The target was McrB, a bacterial mitomycin resistance protein, and the binder was a nanobody. The site combined helices and neighbouring loops with a largely hydrophobic stretch at the target's C terminus. All structures and outcomes described here were computed, not measured, and real binding may differ.

Target sequence: MSVKKNLSDLKNVGKATLRDLDILGIHSVDELVHEDATHLFEQLEKLTGKHHDPCMWDVFAAIIHEAKTGEPTSWWAWTAQRKILQKTGKLTHSSFGGRILKFM

Starting nanobody: QVQLVESGGGLVQAGGSLRLSCAASGFIRGSYLMAWFRRAPGKEREFVAYIVTYNGNTEYTDSVKGRFTISRDHAKNTVSLQMNSLRPEDTAVYYCAKANVLRPREVDYWGQGTRVTVSA

Modelled complex:
Amino acid sequence: MSVKKNLSDLKNVGKATLRDLDILGIHSVDELVHEDATHLFEQLEKLTGKHHDPCMWDVFAAIIHEAKTGEPTSWWAWTAQRKILQKTGKLTHSSFGGRILKFM
Amino acid sequence: QVQLVESGGGLVQAGGSLRLSCAASGFIRGSYLMAWFRRAPGKEREFVAYIVTYNGNTEYTDSVKGRFTISRDHAKNTVSLQMNSLRPEDTAVYYCAKANVLRPREVDYWGQGTRVTVSA
């Protein structure tokens, strides 16, 4: 495994993404390795009570990939995959019913 | 290093009330859940309630809804469980827990537990 870096060292992580990761309880590159972009997007919407721009999924996908592989990519390289998820109903905006987590 | 210490357990008659407290020490950053679980004699540990630190949202297991209230005092870094209208089936060791908002069943830290006994 490569030397670990701060989240801010990842290609697509600026102030806004750092804030979103902090809301999600993610503080290290190691924590990001095991995450799923769709889950992060859904949980961010549930925690903040807002619908967010779907391109945030693309950012999450890019930074998870970089965390896993060391390969930085531009977030827009992930847009085609996100659009397939939207078209097939596998990525949608969260509903806000007060529940954050199932099976607690 | 995060440490969780429960207090407030004891013996109470059915219909009575208890207030459990959980003191958290150590640095806890960002958004997380504080939760109560319980383990009744001969049973598995089960979820009771959680509170989300970022937005204050709460959830309860069905059997305690309307009787138990979870609350958080950010200034004192404590979480409380007010238990009203107690029943013998609420008898258990109650555990405070800190969990990740992304994977809540993977509890990060457990307290030692505090015993609650509800007599008929």

Residues are numbered sequentially along each chain, not by an antibody scheme. Each step mutated the parent sequence, meaning the best design up to that point.

## Step 1: S31G and N100S

S31G with N100S was a probable improvement in predicted binding, and both mutations were carried forward. In CDR1, glycine kept the backbone hydrogen bond to target D22 but gave up serine's packing and hydrogen bond with target I23. In CDR3, S100 lost only marginal contacts with target L24 and G25. These losses did not explain the gain.

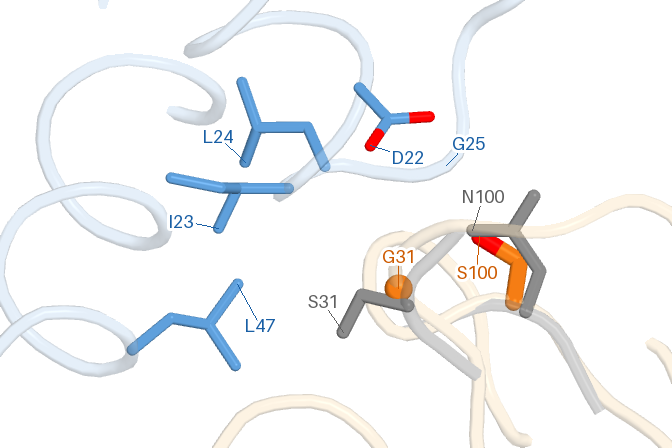
S31G and N100S near target D22, I23, L24 and G25, with old side chains gray, new ones orange and target residues blue. Throughout, dashed lines are the polar contacts of just the one model drawn; the text follows the consensus of the predictions, so the two can differ.

## Step 2: V101T and L102F

The V101T/L102F variant's predicted grip was far looser than before. In the parent's CDR3, V101 lay against target L24 and L47, and L102 among target I26, H39, L40 and Q43. The variant could not be placed reliably, perhaps because this hydrophobic patch suited neither a hydroxyl nor a bulkier ring, though either alone might have sufficed.

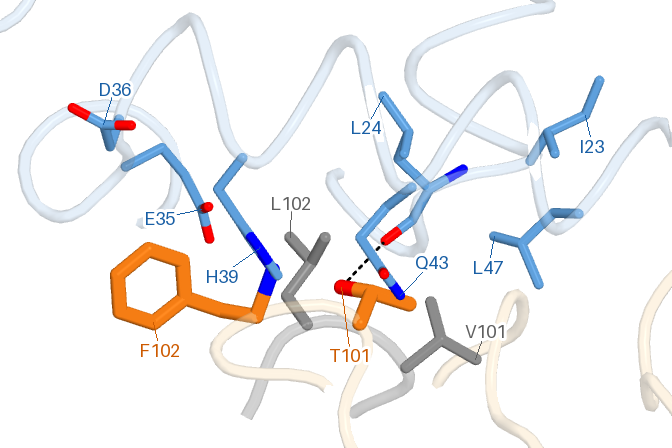
V101T and L102F near target L24, H39, Q43 and L47.

## Step 3: Y50V and P104L

Modelled binding after Y50V and P104L remained comparable, and the parent was retained. Both positions, in CDR2 and CDR3 respectively, kept their contact with target L101 and added target F103. This aliphatic pair was tolerated, but the extra packing brought no net benefit.

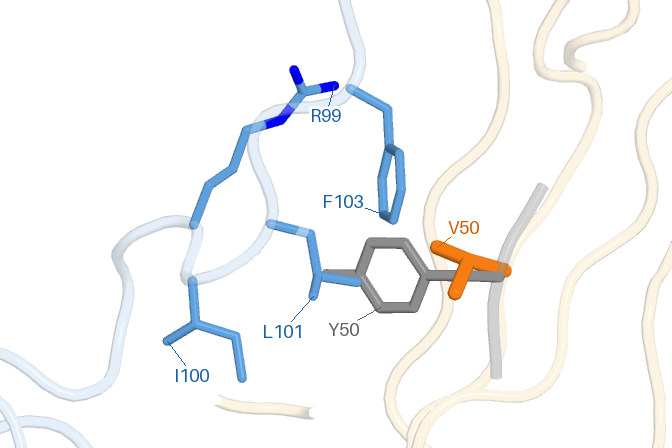
Y50V beside target L101 and F103.

## Step 4: I28N and L33I

Following I28N and L33I in CDR1, predicted affinity increased, and both entered the parent sequence. Position 28 made no stable contact before or after, while I33 rested on target L101 as leucine had. Isoleucine's branching may have fitted better, but neither mutation was tested alone.

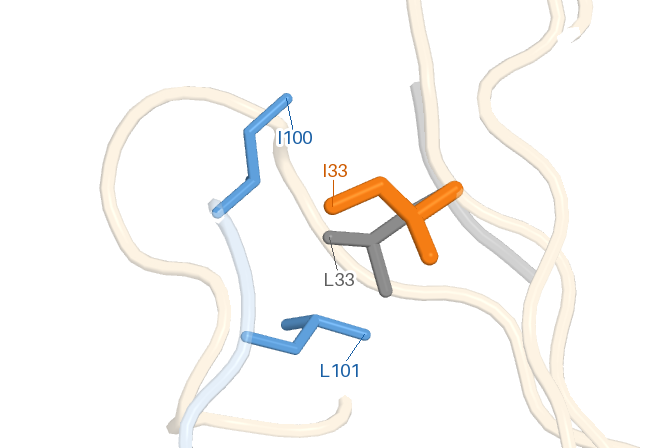
L33I beside target I100 and L101.

## Step 5: G31H and P104I

Under G31H and P104I, computed affinity went down sharply. H31 kept the backbone bond to target D22 and reached target I23, binder G30 gained a bond to that same aspartate, and I104 still met target L101. The contacts therefore offered no explanation for the decline.

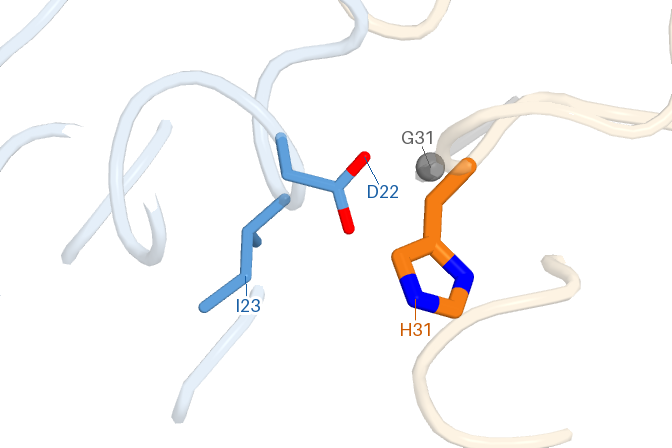
G31H beside target D22 and I23.

## Step 6: R29K and G31V

The computed verdict on R29K and G31V was greatly reduced binding. In the parent's CDR1, R29 lay against target H27 and G31 bonded to target D22, whereas the variant had no dependable pose. Lysine preserved the charge, so restriction of the loop's backbone by valine was a plausible cause.

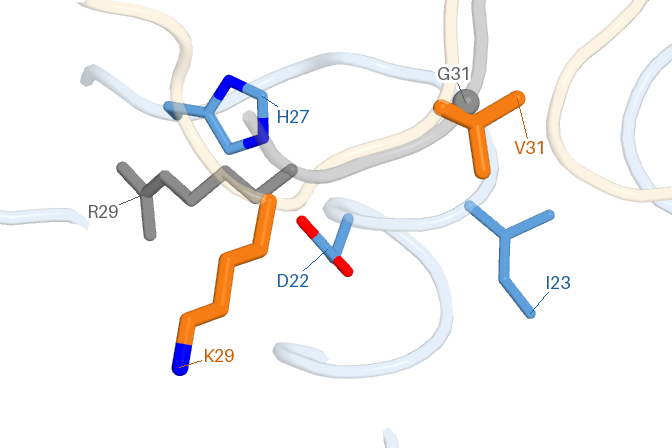
R29K and G31V near target D22, I23 and H27.

## Step 7: R103N and P104I

R103N with P104I was a probable impairment of modelled binding. Neutral asparagine lost the salt bridge from CDR3 to target E35, while I104 kept target L101 and added target K102. The missing charge pair may have mattered, although a cost from isoleucine could not be excluded.

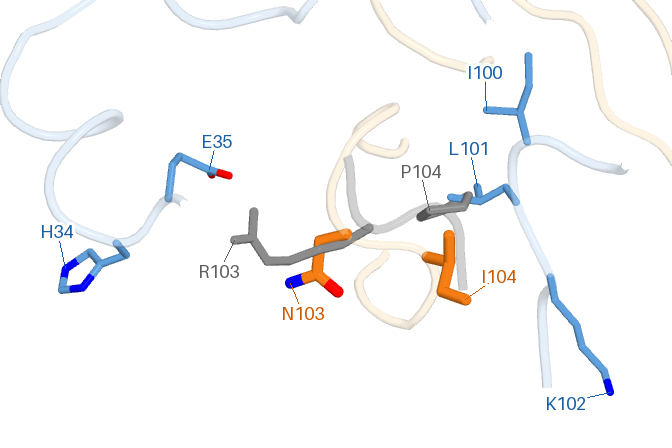
R103N and P104I near target E35, L101 and K102.

## Step 8: V52N and P104G

The V52N/P104G variant was predicted to hold the target much more loosely. V52 in CDR2 had grazed target L47 and P104 had rested on target L101, but the variant's placement was uncertain. Polarity beside a leucine, or flexibility in place of proline's ring, could have unsettled the interface.

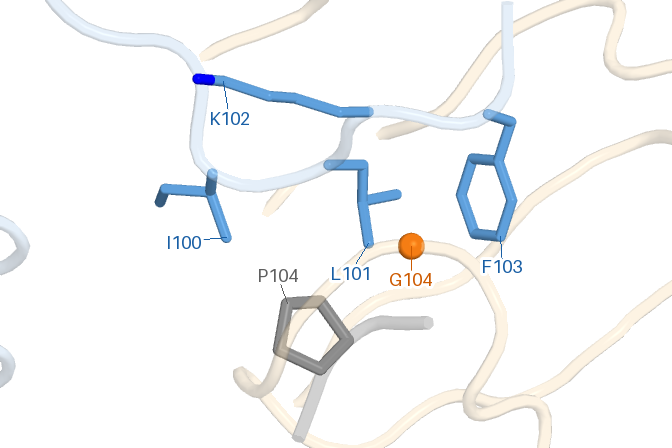
P104G laid onto the parent's pose, near target I100, L101, K102 and F103.

## Step 9: V101K and L102P

Predicted binding after V101K and L102P deteriorated severely, with no reliable pose. Besides their hydrophobic packing, V101 and L102 had made backbone hydrogen bonds to target Q43 and H39, respectively. Lysine would bring charge against target leucines, while proline constrains the backbone and lacks an amide hydrogen.

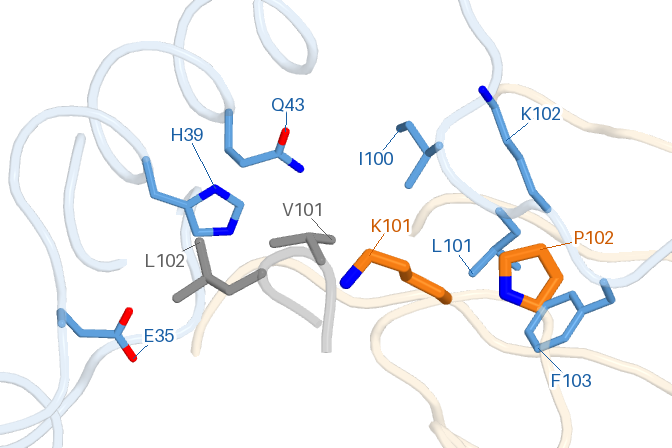
V101K and L102P laid onto the parent's pose, near target E35, H39 and Q43.

## Step 10: G31S and Y50N

Relative to the parent, expected affinity decreased following G31S and Y50N. Serine recovered its contacts with target I23, while N50 only skimmed target L101, K102 and F103, where tyrosine had packed against the leucine. Lost hydrophobic contact was one possible cause, and the partial reversal of step 1 was another.

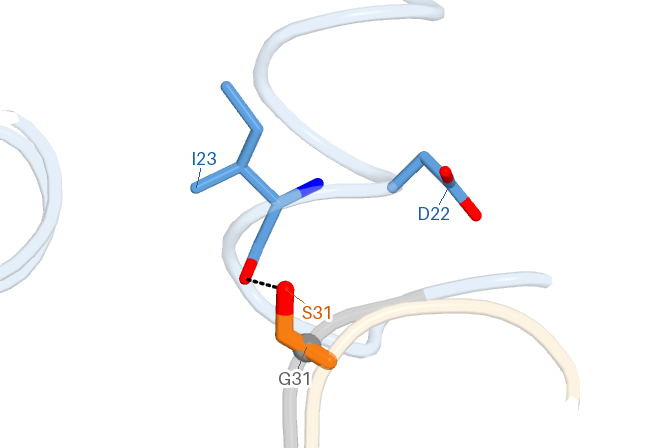
G31S beside target D22 and I23.

## Step 11: R29H and G30N

Under R29H and G30N, predicted affinity held steady, and neither was kept. H29 preserved the packing against target H27 and added a hydrogen bond to it, while position 30 remained peripheral. Binder G31 lost its bond to target D22, so one polar contact may have offset another.

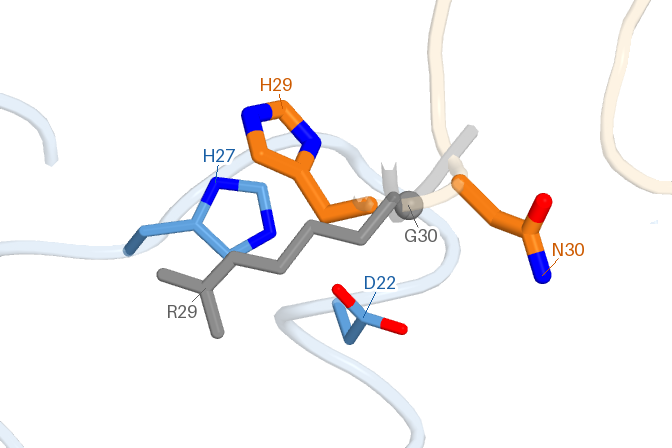
R29H and G30N beside target D22 and H27.

## Step 12: Y54Q and R105Y

For Y54Q and R105Y, the prediction was much weaker binding, and the variant's position was unresolved. Y54 in CDR2 had spanned target I23, L47 and T48, whereas R105 in CDR3 had only brushed the target's C-terminal stretch. Loss of the broad aromatic surface at position 54 seemed the likelier cause.

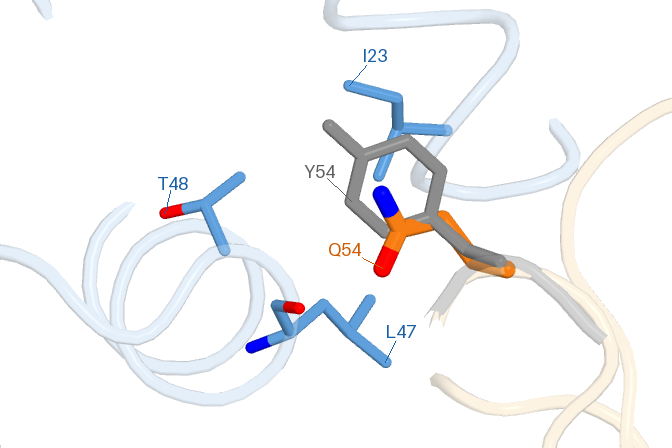
Y54Q beside target I23, L47 and T48.

## Step 13: R29L and Y54M

R29L with Y54M was a large predicted impairment. L29 exchanged packing against target H27 for a backbone hydrogen bond, and M54 kept target I23 but lost target L47 and T48. A flexible hydrophobic chain apparently could not cover the same surface as tyrosine, though R29L may have shared responsibility.

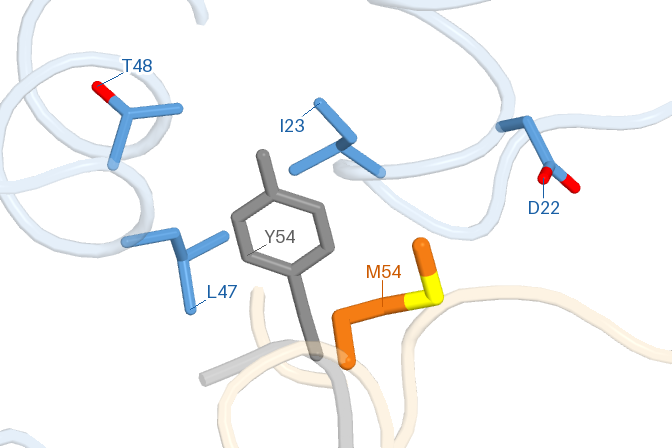
Y54M near target I23, L47 and T48.

## Step 14: N28L and V52I

The N28L/V52I variant's modelled grip was tighter than before, and it became the parent sequence. Position 28 still had no lasting contact, but I52 packed against target L47 and I100, where valine had scarcely reached the former. The added carbon plausibly filled a gap between the helix and the C-terminal stretch, although N28L may have contributed.

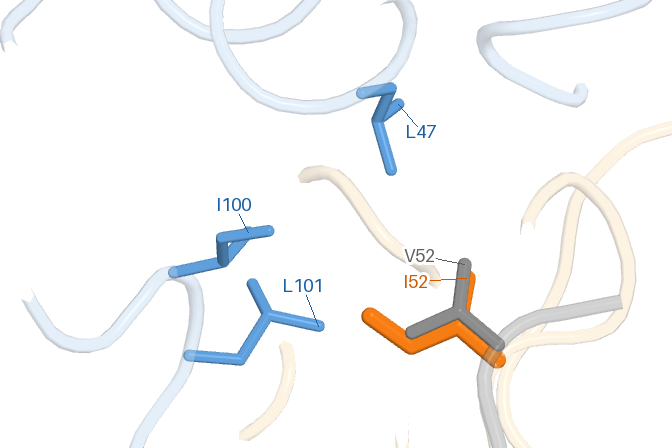
V52I near target L47, I100 and L101.

## Step 15: A99V and S100R

After A99V and S100R in CDR3, computed binding remained comparable, and the parent stood. V99 gained contact with target F103, binder position 100 stayed unengaged, and binder R103 added a hydrogen bond to the backbone of target H34. Once again, additional contacts gave no clear advantage.

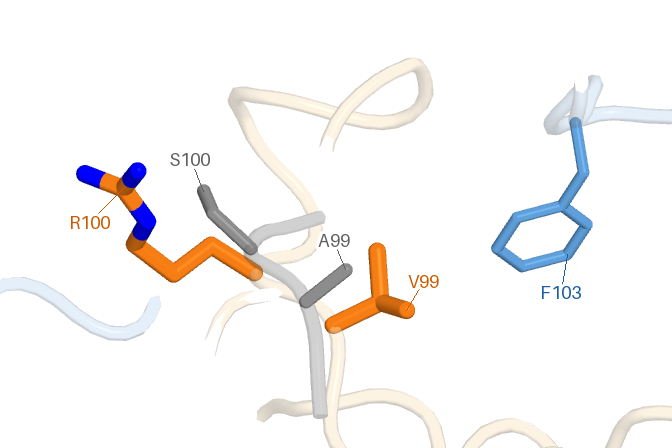
A99V and S100R with target F103.

## Step 16: G31A and P104A

Predicted affinity following G31A and P104A fell far below the parent's. A31 lost the backbone bond to target D22, A104 hardly reached target L101, and binder I52 no longer packed against target L47. That loss at an unmutated position suggested a wider shift in how the loops sat.

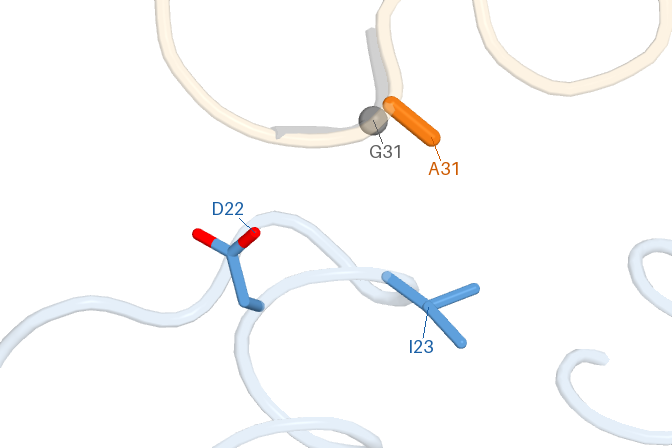
G31A beside target D22 and I23.

## Step 17: R29S and G30Y

Under R29S and G30Y, expected affinity went down steeply. S29 still met target H27, and Y30 packed against target D22 and I23, where glycine had made only glancing contacts. These contacts did not account for the result, though replacing glycine might have strained CDR1.

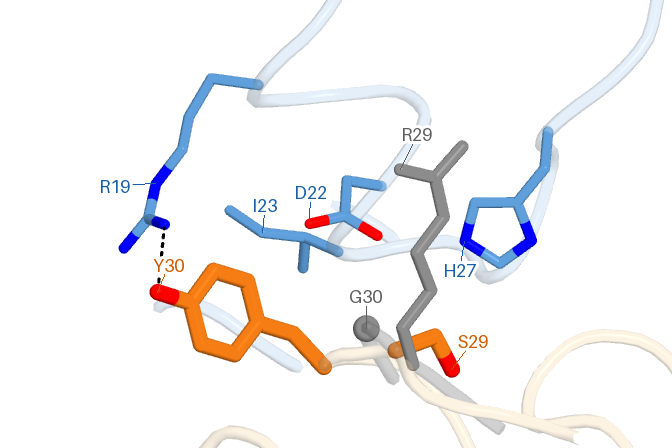
R29S and G30Y near target R19, D22, I23 and H27.

## The resulting design

The best design came from step 14 and carried I28L, S31G, L33I, V52I and N100S relative to the start. Its predicted binding was far better than the starting nanobody's, and its interface was modelled with moderate confidence.

Final sequence: QVQLVESGGGLVQAGGSLRLSCAASGFLRGGYIMAWFRRAPGKEREFVAYIITYNGNTEYTDSVKGRFTISRDHAKNTVSLQMNSLRPEDTAVYYCAKASVLRPREVDYWGQGTRVTVSA

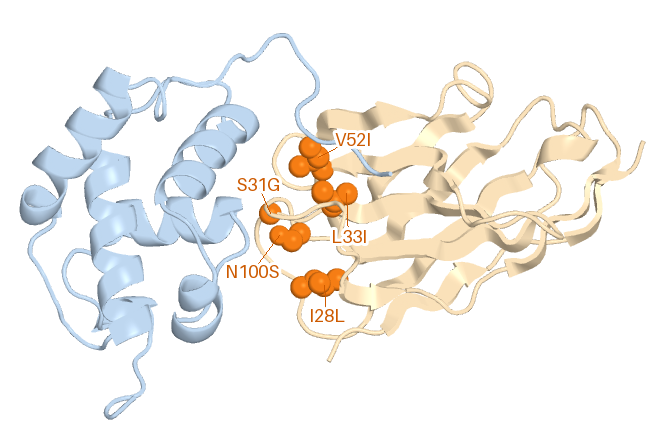
The final complex, with the target pale blue, the binder pale orange and side chains that differ from the start as orange spheres.

Because mutations came in pairs, preferences at single positions remained inferences. The predictions favored aliphatic V101 and L102 in the binder, packed against target L24, I26, L40 and L47, with backbone bonds to target Q43 and H39. In CDR2 they favored aromatic Y54 across target I23, L47 and T48, and I52 between target L47 and I100. Binder I33, Y50 and P104 supplied hydrophobic cover for target L101, while positively charged R103 paired with target E35. Binder N55, which bonded to the backbone of target L47, was never varied.

In CDR1 the predictions favored glycine at position 31, beside target D22, and arginine or possibly histidine at position 29, against target H27. They disfavored larger residues at position 31, polar or charged replacements at the hydrophobic contacts, and removal of the Y54 ring or the R103 charge. Replacement of binder P104 was tolerated only as leucine together with Y50V, so the predictions supported leaving that proline in place.